# Reading a minibinder's interface with galectin

The target is a galectin: MLAWQEGACTILLQLLISPCAWVPAAGGSQDPCCIYYRRVAALSCPGRGGPVCTNLGLKPGQRLTVKGTIPPNAKSFVMNLGKDSTHLGLHFNPRFDAHGDVNTIVCNSKKVEEWGAEQRETVFPFQKGTPTEVTFSINPSDVTVHLTGHQFTFPNRLGLSVFDYFDTHGDFTLQSISWE

The starting minibinder: MADLKIKEVIIHQKGSKPEIRIFPSSNEFSTLTIDAIRSENGKIKKYEANLDGREYEFEAEDDNISITIEFE

Folding the sequences together gives this model.
């Protein structure tokens, strides 16, 4: 079976971006002959930008959790969740002191070159120099952001059925990324 | 300015199955890919991970795993 020639089969199937179209083997066997490969995670660390995760496949009912430590001199950090680098369903930007904002969470969406309307939260449950955890729960029409002692929702303005993309940068010392 | 490095990748399986732990081959800049291999019945039977060019294989059902990437 071609399913066990990992290198060549994996590359070819992914380049075609299609499920296996082979029919079951002739001869009365019901052995599956259709096997396909799907990238379900890719991560790269492009230097100063922080990690980029792709192919996450996050659907309603799934979540992504980010853990790290806020440096003692933090001004702001960013976590982006979306389809790809130009289609951000959620730009999550806590600002300690940046862009004229003090202790304010600013959220937005982005489609190609266009930012949407900013959504500002009145609760700021972050402290410089402390560990922190942010969880993004995917729902059918919004994303729930879970913080210490507080949560809020941000609407799925782009109508994304799958969130494949995550990146983070700024004043946040990353320790782990997990999703389920 | 220092490049972020993967310390460990942990695959969490539901039920009584143990965790699968994957380690980088070096302390240099790390890349990770994980591929699912599915039968025609749609059930995931095998995963292939590549961490810094080192390949790993494990079995799990697609809807019963979670993935954690820990950084140095």

Every structure and outcome here reflects a computed view of the interface, not a laboratory measurement.

## The two contact strands

Q: Binder L4 touches target C45 and P51, binder D35 forms a salt bridge with target R39, and binder I69 rests against target L43 and W179. Would dropping L4D/D35W/I69Y from the panel mean missing a better binder?

A: No, predicted binding falls sharply, and the starting design remains the template, the best design so far. No reliable pose emerges. Charge on a nonpolar patch, a lost salt bridge or crowding could each be responsible.

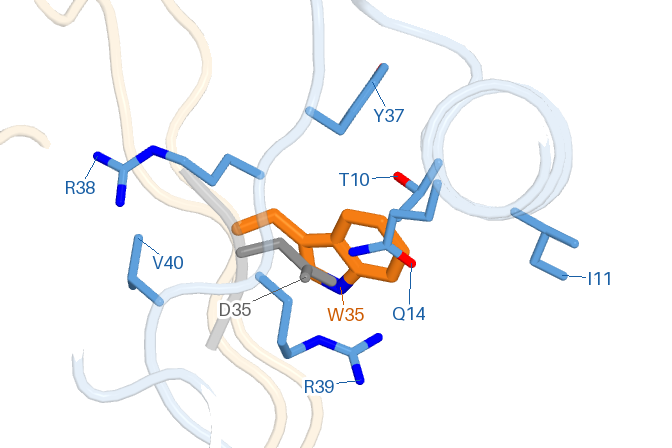
D35W overlaid on the template's pose near target R39, with the old side chain gray, the new orange and target residues blue. Here and below, any dashes link polar atoms that lie close in one sampled model; only those that persist from model to model count as bonds in the text.

Q: Binder R38 lies against target Y36 and hydrogen-bonds to it, binder Y47 touches target V40, and binder E70 grazes target Q175 and S176. After R38Y/Y47L/E70N, how well does the design bind?

A: Less well, by prediction. Y38 keeps the packing and backbone bond but loses the other hydrogen bond. L47 makes no lasting contact, and binder I6 and I69 leave target L43. Thinner nonpolar packing may be the cost.

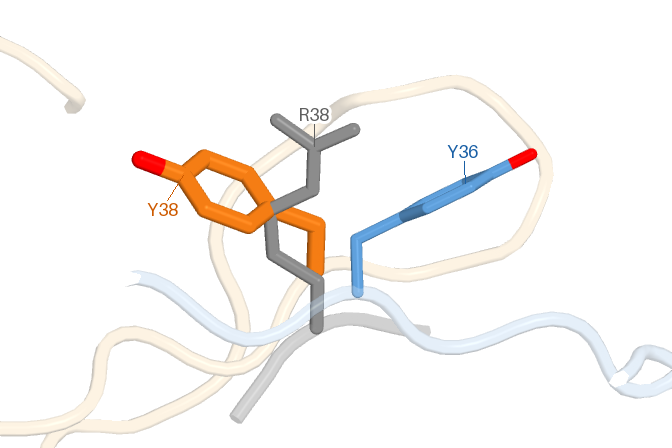
R38Y beside target Y36.

## The binder loop at position 29

Q: Binder F29 has no lasting target contact. Would F29M make the binder better?

A: Probably not; the prediction looks unchanged, so the template stays. Methionine only brushes target C45, apparently adding little.

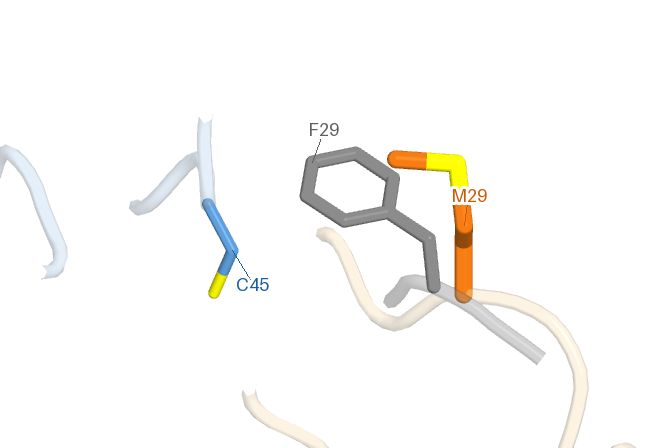
F29M near target C45, with the template overlaid on the new pose.

Q: F29D puts a charge at that same unengaged position. Would skipping it cost us a better binder?

A: No, predicted binding declines, although D29 now touches target A8 and C9. A carboxylate may shed water there without finding a compensating partner, so a new contact need not be a gain.

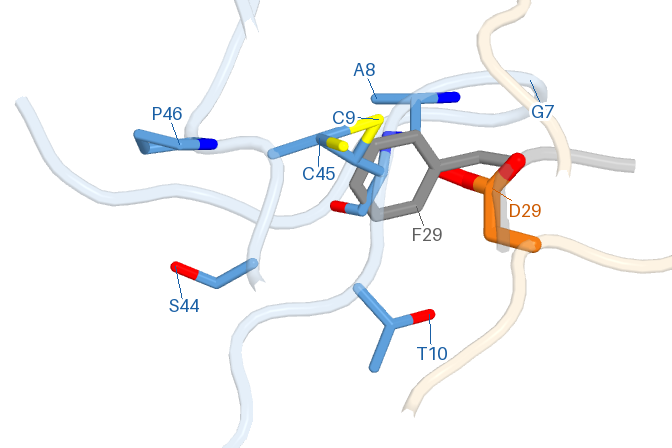
F29D with target A8, C9 and C45.

## Side chains along the strands

Q: Binder R38 contacts target Y36. On the other contact strand, binder I67 and I69 lean on target W179, with I69 also reaching target L43. How does binding fare after R38L/I67V/I69L?

A: It is predicted to weaken. The new residues keep those partners, but the pose shifts, L38 lacks arginine's extra hydrogen bond, and binder I37 leaves target Y37. Altered side-chain shapes may disturb the fit, though no single change can be blamed.

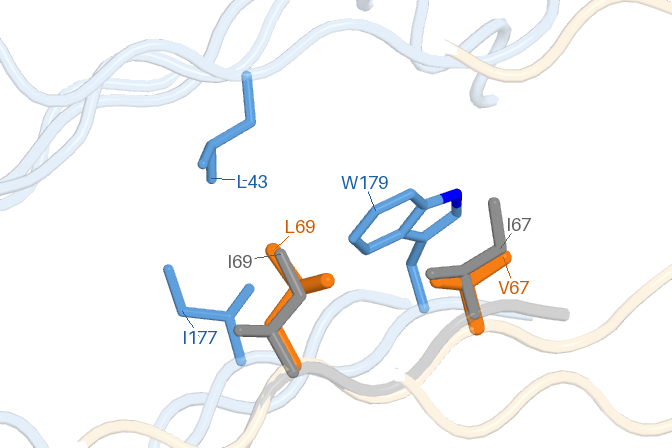
I69L and I67V with target L43, I177 and W179.

Q: Binder F29 is unengaged, and binder S39 skims target P32, C34 and I35. Binder E40 touches target P32 and C34, with a backbone bond to the latter. Would F29G/S39D/E40S improve the design?

A: Probably not; it is predicted to do about as well, and the template stays. G29 remains unengaged, while D39 and S40 just graze target C34 and Y36. The contacts of E40 seem dispensable.

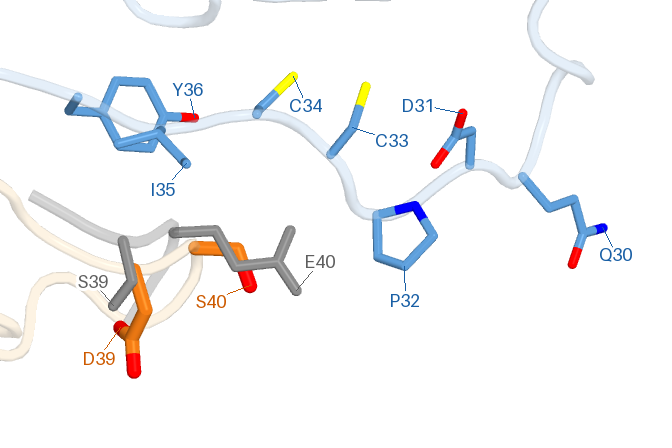
E40S and S39D near target P32, C34 and Y36.

Q: Binder E57 has no stable target partner, while binder I67 and I69 cover target W179. Would leaving out E57D/I67K/I69L mean overlooking a better binder?

A: No, modelled binding is far worse, with no dependable pose. Lysine's charge may be poorly suited to the nonpolar patch around the tryptophan, but this variant does not isolate it.

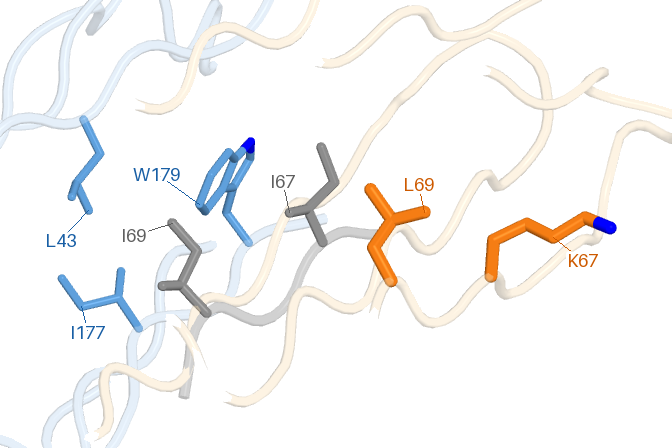
I69L and I67K overlaid on the template's pose, with target L43, I177 and W179.

Q: Binder E70 only grazes target Q175 and S176. How well does the design bind after E70N alone?

A: About as well as before, by prediction, so the template stays. The pose shifts, but N70 makes the same faint contacts. This suggests that R38Y/Y47L/E70N suffered mainly from one or both of its other changes.

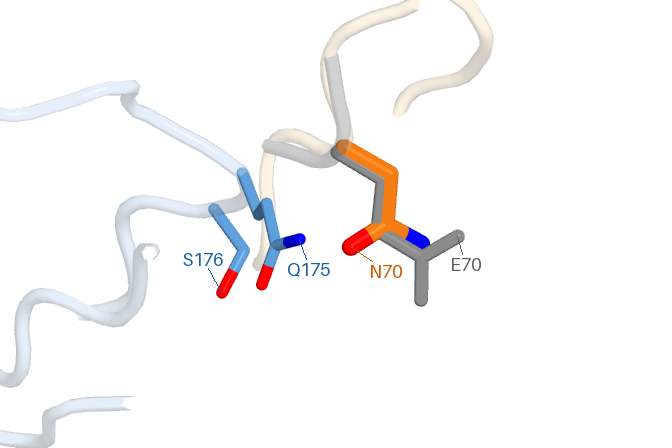
E70N beside target Q175 and S176.

Q: Binder I69 sits against target L43 and W179, with a backbone bond to target I177. Would I69V make the binder better?

A: Probably, yes; the prediction improves, and this variant becomes the template. V69 keeps those contacts, while binder S30 gains a backbone bond to target C45 and binder T68 a hydrogen bond to target S178. Valine retains the beta branching that suits strands, and having one carbon fewer may let the binder settle more snugly.

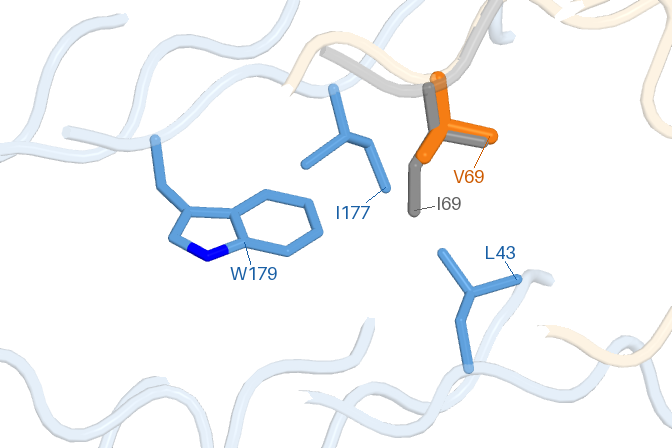
I69V with target L43, I177 and W179.

## The site around binder F71

Q: Binder F71 nestles among target L43, P51 and L174 through I177, with a backbone bond to target Q175. Would discarding F71Q mean losing a better binder?

A: No, predicted binding drops steeply, and the variant cannot be placed reliably. A polar, flexible amide is presumably a poor substitute for a broad ring among these largely nonpolar side chains.

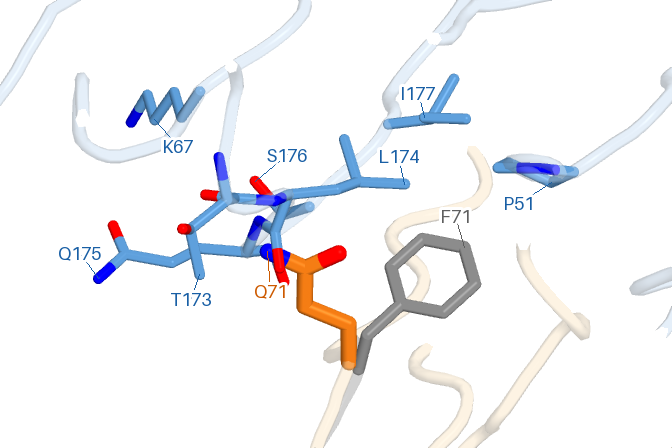
F71Q overlaid on the template's pose, near target P51, L174 and I177.

Q: F71A puts a methyl group in place of that ring-bearing side chain. How well does this variant bind?

A: Far less well, by prediction, again without a trustworthy pose. Being nonpolar is apparently insufficient: the side chain probably also needs the bulk to fill the site.

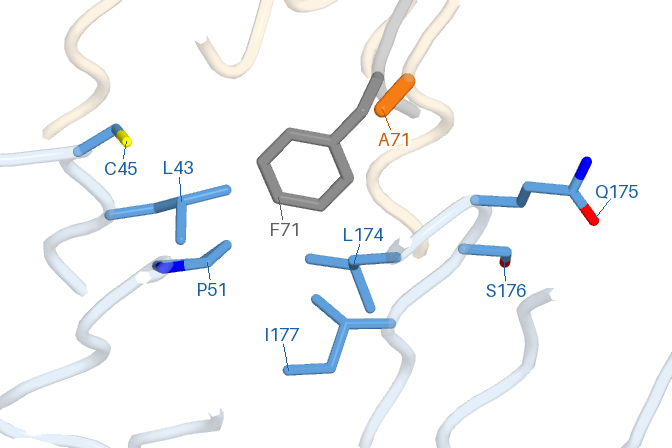
F71A with target L43, P51, L174 and I177.

## Strand pairing and its surroundings

Q: Binder L32 pairs its backbone with target L43, and binder I34 both pairs with and touches target V40 and A41. Binder R38 lies on target Y36, close to the target's own R38. Would L32F/I34L/R38V improve the binder?

A: Probably, yes; it is predicted to bind better and becomes the template. The backbone bonds persist, though L34 stops packing against target A41 and binder T68 loses its hydrogen bond. V38 touches both target Y36 and R38. Relief of charge repulsion may help, but earlier variants with tyrosine or leucine here removed that charge too and fared worse. Valine's strand preference or the accompanying changes could make the difference.

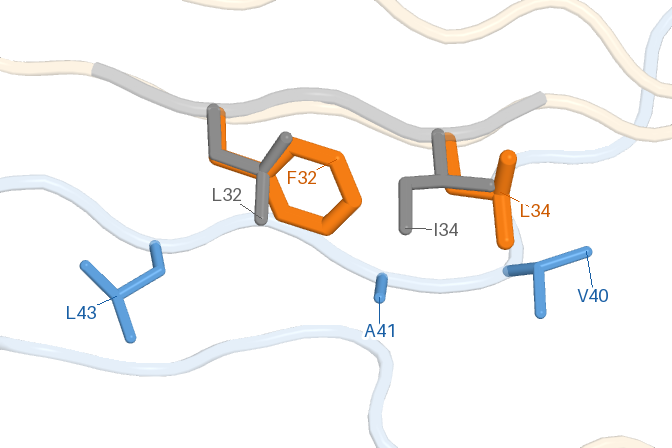
I34L and L32F with target V40, A41 and L43.

Q: Binder K14 and F58 have no lasting target contacts, and binder E70 skims target Q175 and S176. Would passing over K14R/F58I/E70K mean missing a better binder?

A: No, expected binding is much poorer. None of the new residues holds a target contact, the pose shifts, and binder I37 and V38 lose target Y37 and Y36. Direct contacts do not explain this; a disturbance of the binder's own fold is one possibility.

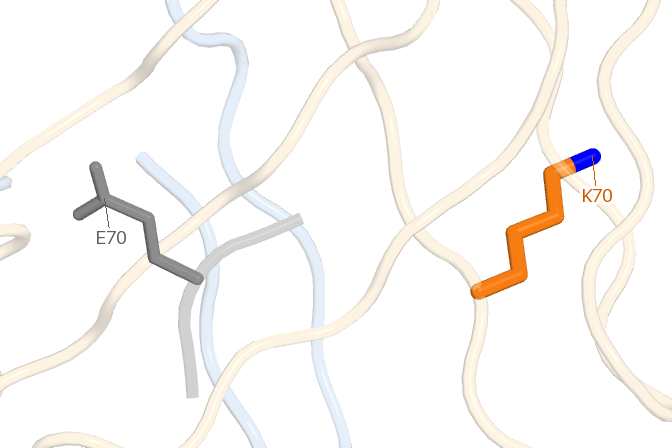
E70K with the template overlaid on the new pose and no target residue near enough to draw.

Q: Binder L4 rests on target C45, G50 and P51, binder S30 pairs its backbone with target C45, and binder I37 meets target Y37. After L4Q/S30Y/I37V, how well does the design bind?

A: Much less well, by prediction, and no convincing pose appears. As with L4D, a polar residue replaces leucine at a nonpolar patch. Crowding by tyrosine or valine's shorter reach could also contribute.

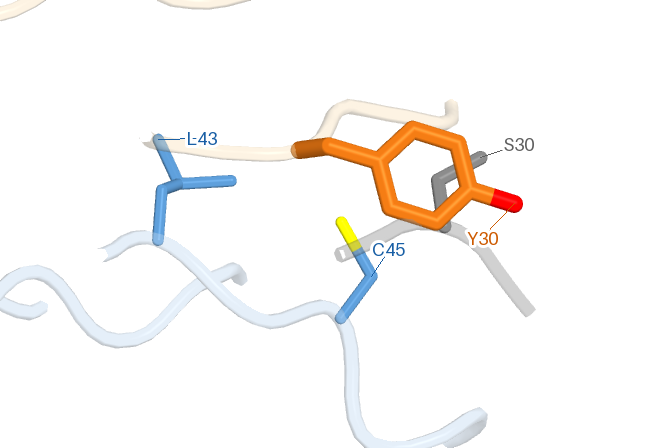
S30Y overlaid on the template's pose, near target L43 and C45.

Q: Binder S30 hydrogen-bonds to target C45, binder T68 touches target S178, and binder F71 fills the site beside target L43. Would S30I/T68L/F71N make the binder better?

A: Probably not; the prediction looks far worse, with no reliable placement. Losing the ring is the likeliest cause, since both single changes to F71 were similarly damaging.

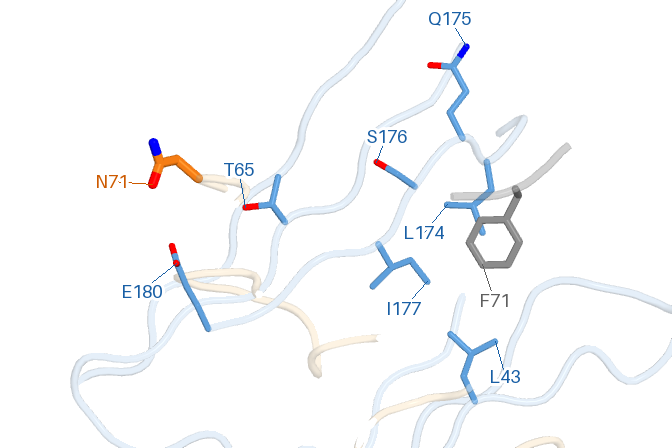
F71N overlaid on the template's pose, near target L43, L174 and I177.

Q: Binder T33 touches target R39 and A42, binder D35 forms its salt bridge with that arginine, and binder E70 brushes target Q175 and S176. Would dropping T33P/D35F/E70D forfeit a better binder?

A: No, computed binding deteriorates greatly, leaving no credible pose. Proline lacks a backbone NH and tends to distort strands, while phenylalanine cannot form the salt bridge. Either could account for the loss.

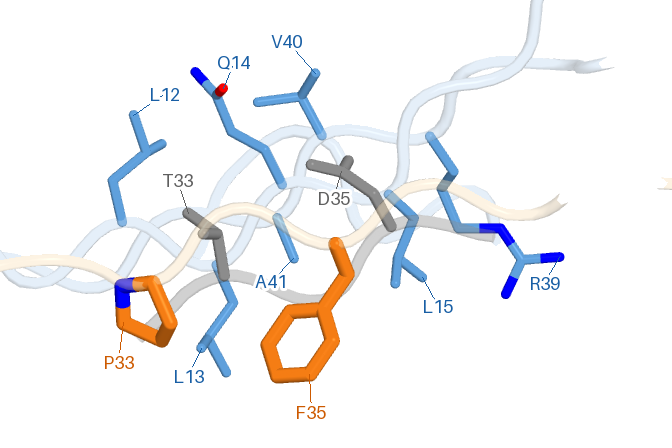
D35F and T33P with target R39, V40 and A41.

## The whole interface

The best design is I69V plus L32F/I34L/R38V, with a confidently modelled interface and better predicted binding than the start.

Its sequence: MADLKIKEVIIHQKGSKPEIRIFPSSNEFSTFTLDAIVSENGKIKKYEANLDGREYEFEAEDDNISITVEFE

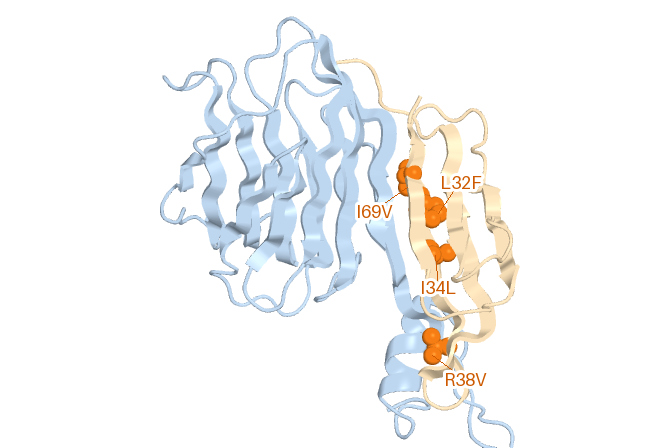
The final complex, with the target pale blue, the binder pale orange and side chains that differ from the start as orange spheres.

The predictions favor a binder that pairs two strands with this galectin's backbone: binder residues 30 to 38 along target Y36 to C45, and binder residues 67 to 71 along target Q175 to W179.

The clearest side-chain preferences are a large nonpolar ring at binder position 71 and a compact valine at 69, both beside target L43. Variants with several changes suggest, less firmly, keeping binder L4 and I67 nonpolar and an acidic D35 opposite target R39. Binder F32, L34 and V38 are favored as a set.

The predictions argue against small or polar residues at binder position 71 and aspartate at 29, and more tentatively against proline in a pairing strand or charge beside target W179. Even residues with little or no target contact deserve care, since changing them can shift the whole pose.